Designing a nanobody against MqsR

The surface covered on the bacterial motility quorum-sensing regulator MqsR is made of helical segments, neighboring strands and the loops between them. It mixes small polar side chains with nonpolar and charged ones. The binder is a nanobody, which meets it with three loops, CDR1, CDR2 and CDR3. Every structure and binding outcome here is a computed prediction, with no affinity measurement behind it.

Target sequence: MEKRRAHYDLRAIQAQMSTVAGLRMTVTARHDALRAGVSLQAAVSIIQTLDQTCFYKSMTTHRSHDVWQDVYHGSWRGRMLYIKFQQDATGYFTISFKDI

Starting nanobody: EVQLVESGGGLVQPGGSLRLSCAASGRTLDIQAMGWFRQAPGKGRELVASIHWLTGNTYYPDSVEGRFTISRDNAKRMVYLQMNSLRAEDTAVYYCAALAVYEDSGPKRYWGQGTQVTVSS

Modelled complex:
Amino acid sequence: MEKRRAHYDLRAIQAQMSTVAGLRMTVTARHDALRAGVSLQAAVSIIQTLDQTCFYKSMTTHRSHDVWQDVYHGSWRGRMLYIKFQQDATGYFTISFKDI
Amino acid sequence: EVQLVESGGGLVQPGGSLRLSCAASGRTLDIQAMGWFRQAPGKGRELVASIHWLTGNTYYPDSVEGRFTISRDNAKRMVYLQMNSLRAEDTAVYYCAALAVYEDSGPKRYWGQGTQVTVSS
Repeated sequence: MEKRRAHYDLRAIQAQMSTVAGLRMTVTARHDALRAGVSLQAAVSIIQTLDQTCFYKSMTTHRSHDVWQDVYHGSWRGRMLYIKFQQDATGYFTISFKDI
Repeated sequence: EVQLVESGGGLVQPGGSLRLSCAASGRTLDIQAMGWFRQAPGKGRELVASIHWLTGNTYYPDSVEGRFTISRDNAKRMVYLQMNSLRAEDTAVYYCAALAVYEDSGPKRYWGQGTQVTVSS
């Protein structure tokens, strides 16, 4: 399923992700960020600049119909980034962070 | 490190139109988004339009939705605000703004000097 409104409060995500520890990147997201030349501190800075114009879509997967994932288009040094957030009982996670 | 210069303000009758321009210079590669804020006398600054620098995706608050249009020309490093169906409550100083992102200093917001828009009956 997809929708054109963010499922999560971006300000709450940004509050948690104000430090490298708060990013809570999955192994894949961290690997892809570093491969894109984005340090973890730069990833914090990029996430802090996201606003409503960066929002792309919210989606669920076939595996998790009740779990929404919010997708943003960030930018870094003129390149576009695909950034995806998900929540569980412990807080928000960065589950994608890659070049597109 | 980013400089912004607005132009195009002035006096206009209710129902009229006006087009604001903003020229960006300096380290514009680091810009994430640009936008327009306004400040009426005795009030704080409020966002009236923003545009994502790379995608062109836009955002407007309800107060101007359908009347104001933001656009960009990345080759010229220009941002424009087309204001239609102007009302007395749109009277304000309009500021161009840019949000840039840096690895070592984090996010920075830059402001122009402002341009006056007056809508008088």

Residues are numbered sequentially along each chain, with no antibody numbering scheme. Changes are always in the binder, and each variant is made from and compared with the best design so far.

Q: Binder Ser50 in CDR2 grazes target Thr53, while Val101 in CDR3 rests against target Ser45, Ile46, Thr49 and Trp76. What does Ser50His+Val101Ser do?

A: Predicted binding is greatly reduced, and the variant cannot be placed reliably on the target. Serine probably covers that largely nonpolar patch less well than valine, but the bulkier histidine could also be responsible.

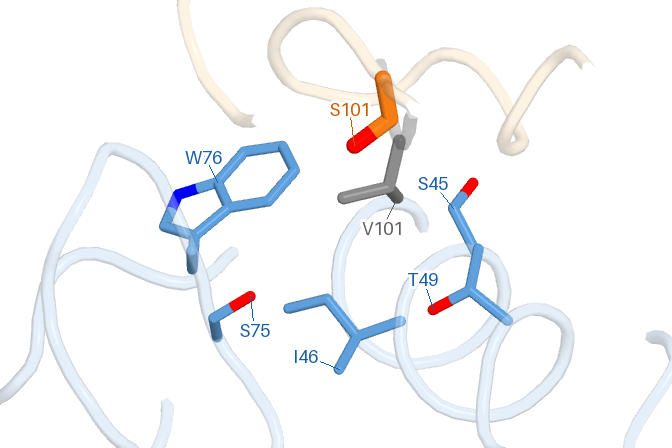
Val101Ser, overlaid on the earlier pose, near target Ser45, Ile46, Thr49 and Trp76, with the old side chain gray, the new one orange and target residues blue, as in all close-ups. Only one of the repeated predictions is pictured each time, with dashes for its possible hydrogen bonds; a bond that most other predictions lack is treated as absent in the text.

Q: Glu103 in CDR3 forms a salt bridge with target Arg77, hydrogen-bonds to Ser39 and lies against Ala42 and Trp76. How does Glu103Thr fare?

A: It is a much poorer predicted binder, with an uncertain position on the target. Threonine is short and neutral, so it presumably gives up both the charge pairing and the reach of glutamate.

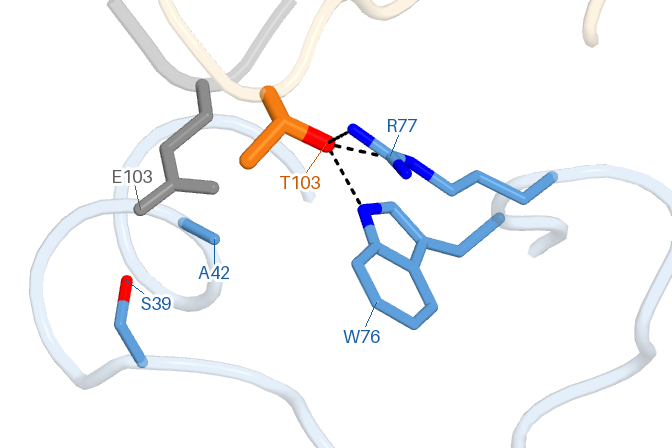
Glu103Thr with target Ser39, Ala42, Trp76 and Arg77.

Q: Leu29 in CDR1 leans on the target loop at Arg77 and Gly78. What happens with Leu29Trp?

A: The predicted effect is negative, and no dependable binding arrangement emerges. The large, rigid ring may be hard to accommodate beside this loop.

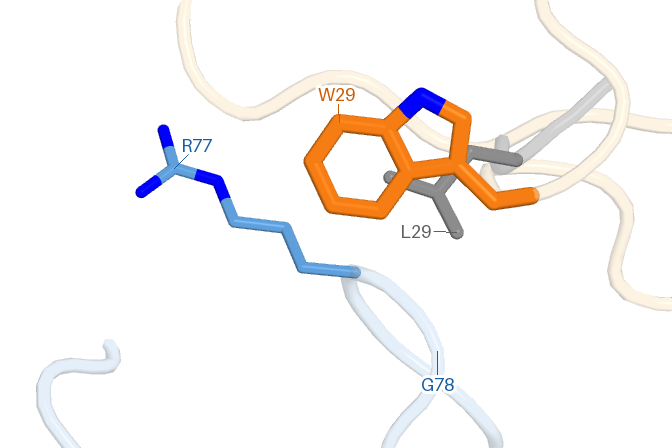
Leu29Trp beside target Arg77 and Gly78.

Q: Gly106 in CDR3 only brushes target Ser45. What follows from Gly106Lys?

A: The variant comes out behind in the prediction, with its placement in doubt. Glycine allows backbone angles that other residues resist, so lysine may disturb the shape of CDR3.

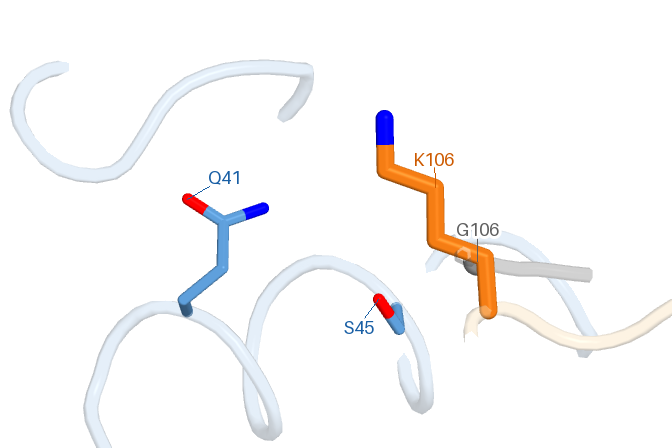
Gly106Lys, overlaid on the earlier pose, near target Gln41 and Ser45.

Q: Asn57 in CDR2 hydrogen-bonds to the backbone of target Thr53. How does Asn57His compare?

A: Predicted binding is reduced, and the modelled complex is too uncertain to read for contacts. Histidine can also form hydrogen bonds, but its ring may not offer one where the small amide does.

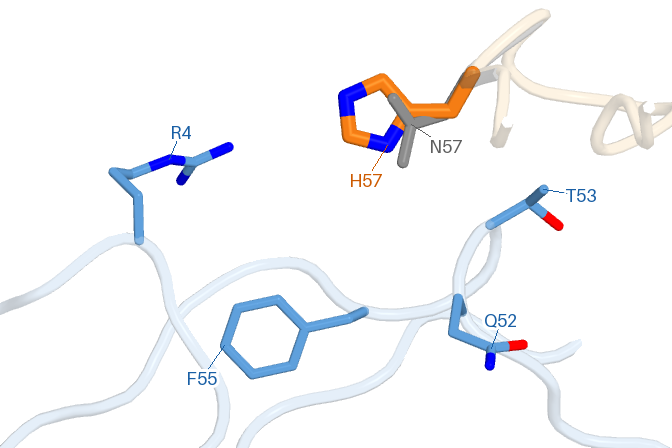
Asn57His with target Arg4, Gln52, Thr53 and Phe55.

Q: Next door, binder Thr58 has only slight contact with target Thr53. What about Thr58Ile?

A: This is a poorer predicted binder, without a well-defined position. The change replaces a hydroxyl with nonpolar bulk, but so faint a contact does not explain the result.

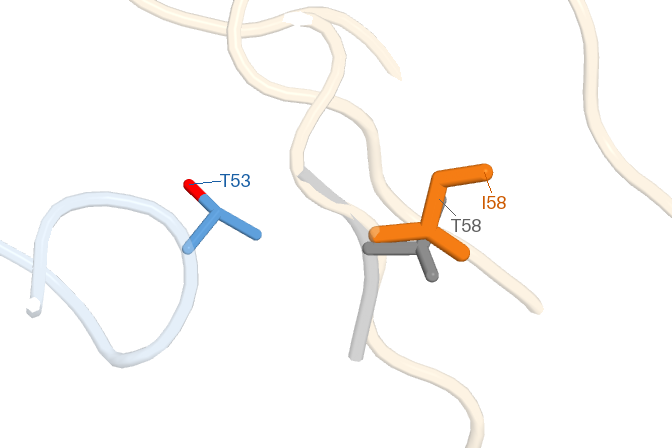
Thr58Ile near target Thr53.

Q: His52 in CDR2 sits against target Thr53 and Cys54 and hydrogen-bonds to the backbone of His73. What does His52Ser bring?

A: The predicted effect is strongly negative, and the fit to the target is unresolved. Serine is probably too small either to replace the ring's packing or to reach that backbone.

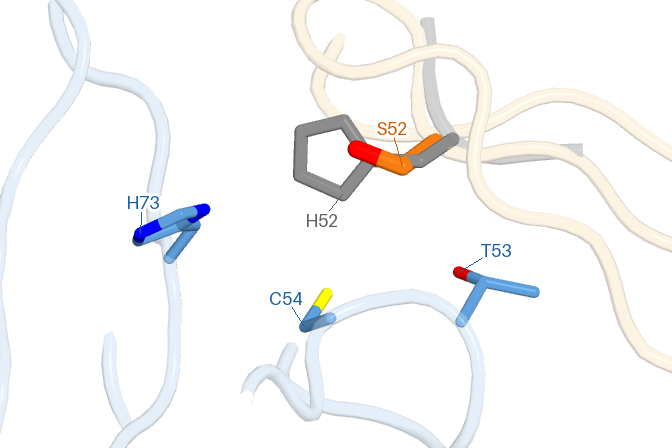
His52Ser with target Thr53, Cys54 and His73.

Q: Leu99, near the start of CDR3, rests on target Thr49. How does Leu99Pro turn out?

A: It falls far behind in the prediction and yields no trustworthy complex. Proline restricts the backbone and removes an amide hydrogen, which may distort the base of the loop.

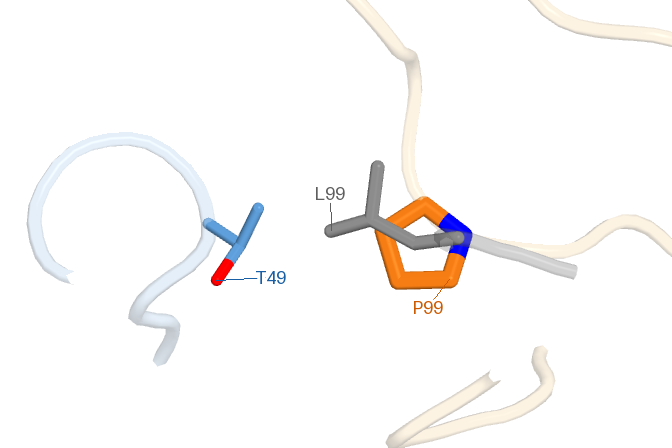
Leu99Pro, overlaid on the earlier pose, near target Thr49.

Q: Binder Leu99 and Val101 both touch target Thr49, and Val101 also meets Ser45, Ile46 and Trp76. What is the effect of Leu99Gln+Val101Asp?

A: Predicted binding is sharply reduced, with no reliable placement. Burying a charged aspartate against isoleucine and tryptophan is likely to be costly, although its share cannot be separated from the glutamine's.

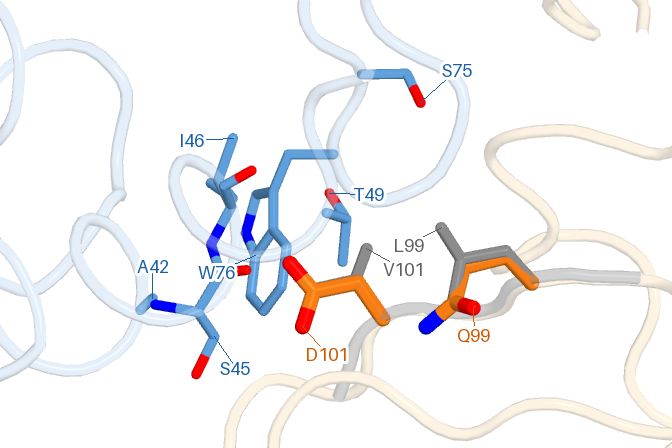
Leu99Gln+Val101Asp, overlaid on the earlier pose, with target Ala42, Ser45, Ile46, Thr49, Ser75 and Trp76.

Q: Tyr102 in CDR3 skims target Ser45 and Trp76. What does Tyr102Ser do?

A: Predicted binding is greatly improved, and this becomes the best design so far. The serine itself only grazes Trp76. Elsewhere, the backbone of binder Ile31 gains a hydrogen bond to target Ser75, and binder Gln32 meets target Gly74. Binder Glu103 loses its bond to target Ser39, and Pro107 its packing on Thr49. Removing a large ring that contributes little contact may let the loops settle more comfortably.

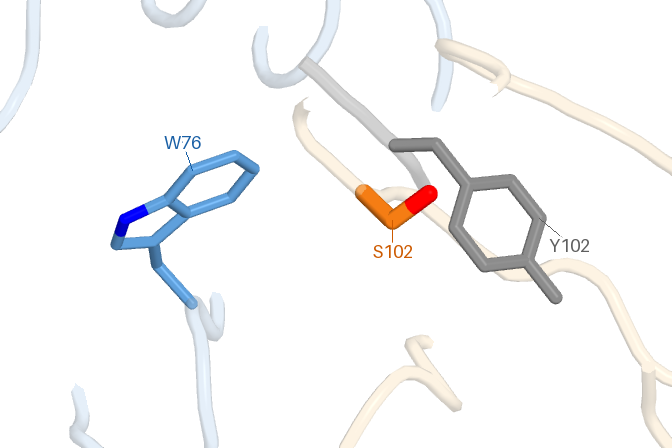
Tyr102Ser beside target Trp76.

Q: With Ser102 carried forward, binder Leu29 lightly touches target Arg77 and Gly78, and binder Thr58 still grazes target Thr53. How does Leu29Glu+Thr58Tyr fare?

A: The pair comes out behind in the prediction. Glu29 makes a backbone-to-backbone hydrogen bond with Gly78 but no salt bridge with Arg77, and Tyr58 remains marginal to the interface. Neither new side chain finds a clear partner, and either could account for the decline.

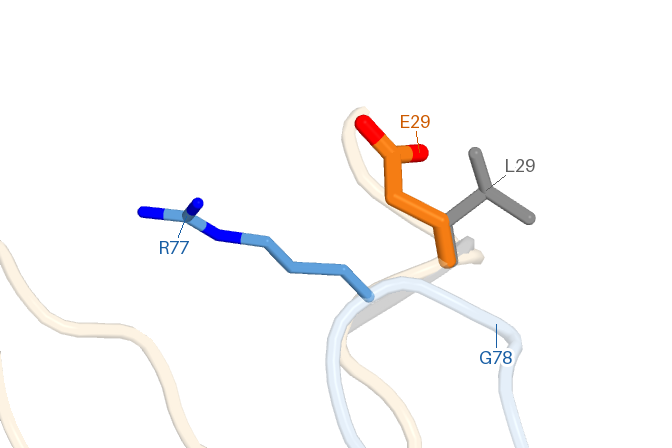
Leu29Glu beside target Arg77 and Gly78.

Q: Gln32 in CDR1 hydrogen-bonds to target Thr49 and Ser75, including the latter's backbone, and lies against both as well as Cys54 and Gly74. What happens with Gln32Asn?

A: The variant is a far poorer predicted binder. Asparagine bonds to the side chain and backbone of Thr49 and still touches Ser75, but the bonds to Ser75 disappear, including the one from binder Ile31. Packing on Cys54 and Gly74 goes too. The same amide, one carbon shorter, seems unable to span the gap between helix and strand.

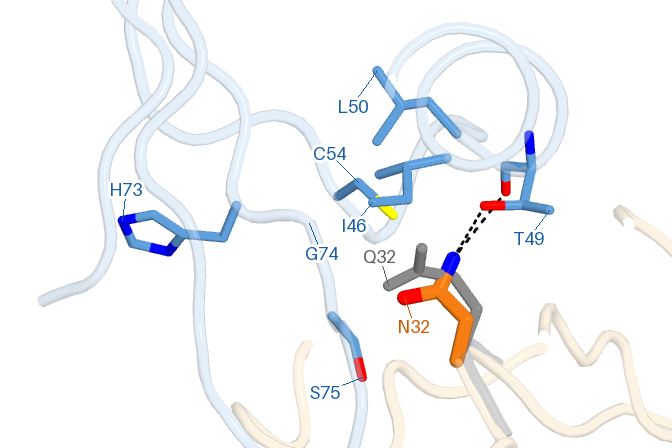
Gln32Asn with target Thr49, Cys54, Gly74 and Ser75.

Q: Ile31 in CDR1 uses its backbone to hydrogen-bond to target Ser75. What follows from Ile31Phe?

A: Predicted binding is reduced. Phenylalanine loses that bond and only brushes Ser75, although binder Leu29, Leu54 and Pro107 gain packing on target Arg77, Gly78 and Thr49, respectively. The ring may shift CDR1 without finding a surface of its own.

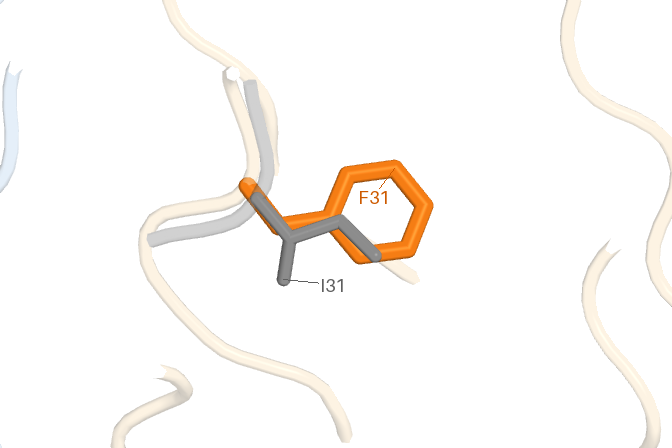
Ile31Phe, with no target residue close enough to draw.

Q: Arg109 in CDR3 has no lasting contact with the target. What does Arg109Tyr do?

A: The predicted effect is positive, making this the best design so far. Tyrosine also stays clear of the target. Binder Gln32 trades its hydrogen bond from the side chain of target Thr49 to its backbone and leaves Gly74. Binder Leu99 now meets target Asp51, and the Ser102 backbone bonds to target Ser45, while the Ile31 bond to Ser75 is lost. The benefit is presumably indirect, perhaps through the shape of CDR3.

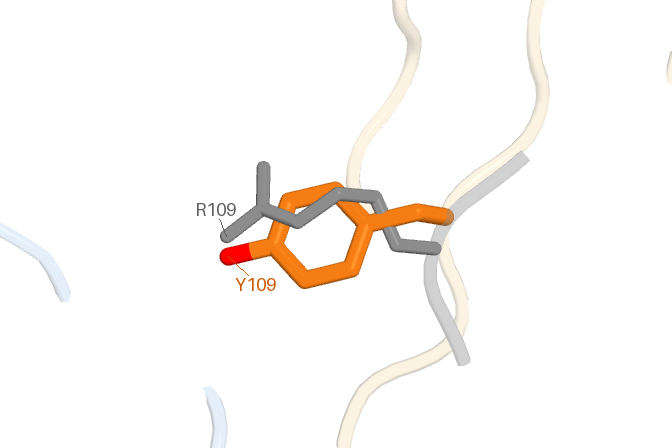
Arg109Tyr, with no target residue near enough to show.

Q: In the design carrying Ser102 and Tyr109, binder Leu99 lies against target Thr49 and Asp51. How does Leu99Met compare?

A: It comes out well behind in the prediction. Methionine keeps the Thr49 contact but loses Asp51, and the backbones of binder Ser102 and Glu103 let go of target Ser45. Binder Gln32 gains bonds to Thr49 and the Ser75 backbone, and Leu54 gains packing on Ser75, without making up the difference. A flexible, unbranched chain may support CDR3 less well than a branched one.

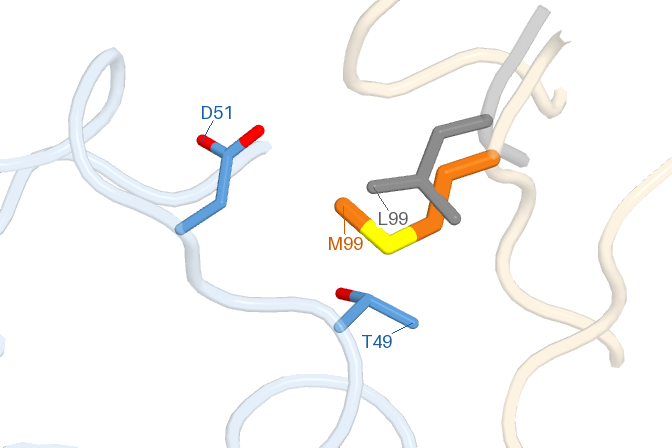
Leu99Met with target Thr49 and Asp51.

Q: Ala33 in CDR1 grazes target Asp51 and Thr53, and binder Leu99 still rests on Thr49 and Asp51. What is the effect of Ala33Ser+Leu99Ile?

A: The variant is a better predicted binder and takes over as the best design so far. Ser33 hydrogen-bonds to Asp51, as binder Gln32 now does, while Ile99 touches Thr49 and Asp51 only lightly. In CDR3, the Ser105 backbone gains a bond to target Ser45 and the Glu103 backbone loses one. A hydroxyl is a natural partner for aspartate and may explain the gain, but neither change is tested alone.

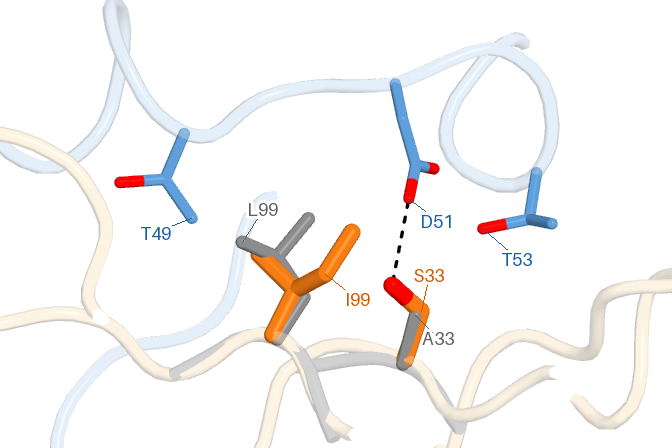
Ala33Ser+Leu99Ile with target Thr49, Asp51 and Thr53.

Q: With Ser33 and Ile99 kept, binder Ile31 just brushes target Ser75, and binder Val101 sits against target Ile46, Thr49 and Trp76. How does Ile31Ala+Val101Leu turn out?

A: Predicted binding is much reduced. Leu101 touches Ser45 and Thr49 but loses Ile46 and Trp76, while the Ala31 backbone bonds to Ser75. CDR1 rearranges its other hydrogen bonds: Asp30 gains the target Arg77 backbone, Leu29 loses Gly78, and Gln32 trades Asp51 and the Thr49 backbone for the Thr49 side chain and Ser75 backbone. Leucine may be the wrong shape for valine's niche, though the alanine could contribute as well.

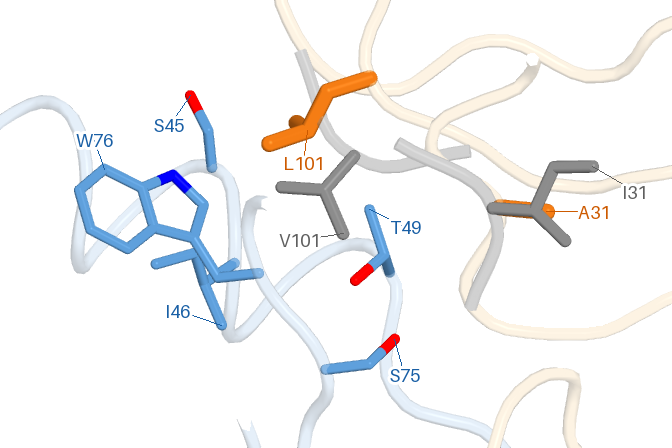
Ile31Ala+Val101Leu with target Ser45, Ile46, Thr49, Ser75 and Trp76.

Q: Ala100 in CDR3 makes only glancing contact with target Thr49. What does Ala100Pro bring?

A: The predicted effect is heavily negative, and the binder's position becomes uncertain. Proline may force a bend that displaces neighboring Val101.

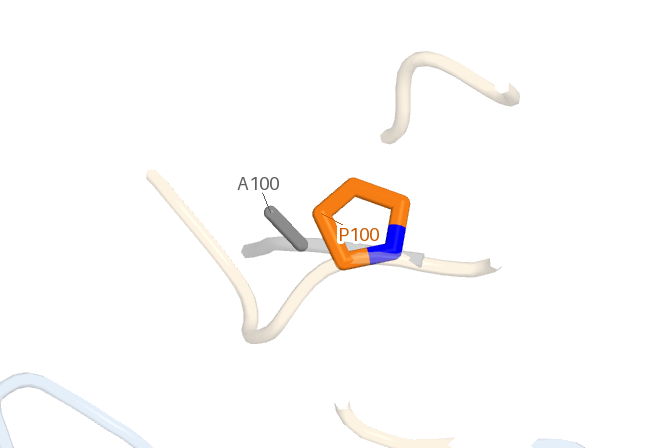
Ala100Pro, with no target residue within drawing distance.

The best design overall carries Ala33Ser+Leu99Ile+Tyr102Ser+Arg109Tyr. It is a far better predicted binder than the starting nanobody, and its interface is modelled with confidence.

Final nanobody: EVQLVESGGGLVQPGGSLRLSCAASGRTLDIQSMGWFRQAPGKGRELVASIHWLTGNTYYPDSVEGRFTISRDNAKRMVYLQMNSLRAEDTAVYYCAAIAVSEDSGPKYYWGQGTQVTVSS

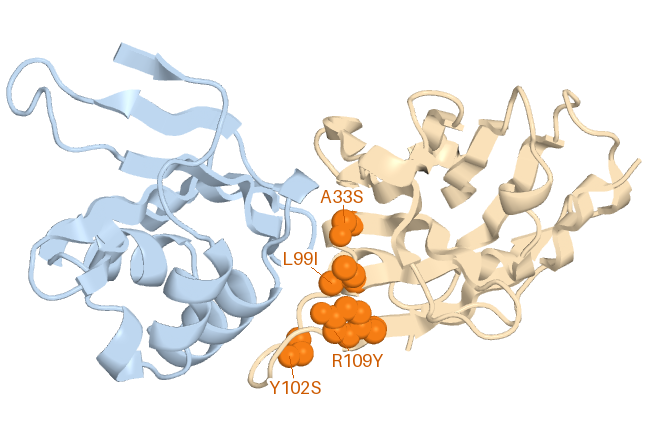
The whole final complex, with the target pale blue, the binder pale orange and the side chains that differ from the start as orange spheres.

Against MqsR, the predictions favor polar side chains of the right reach in CDR1 and CDR2. Binder Gln32 spans target Thr49, Cys54 and Ser75 and shares Asp51 with the small hydroxyl of Ser33. Binder His52 and Asn57 bond to the target backbone at His73 and Thr53, respectively. Binder Leu54, Thr55 and Tyr59 add packing around target Met80 and Gln52, though their alternatives are untested.

In CDR3, the predictions favor a glutamate at 103 for target Arg77, and a small serine at 102, which in the final model bonds to target Ser45. The best designs all keep compact, nonpolar Val101 against target Ile46, Thr49 and Trp76, although it is only ever replaced alongside another change. A branched nonpolar residue appears to suit 99, and tyrosine is preferred to arginine at 109 despite making no steady contact.

The predictions argue against shortening binder Gln32, His52 or Glu103, against proline at 99 or 100, methionine at 99 and lysine at 106, and against larger side chains at 29, 31, 57 and 58.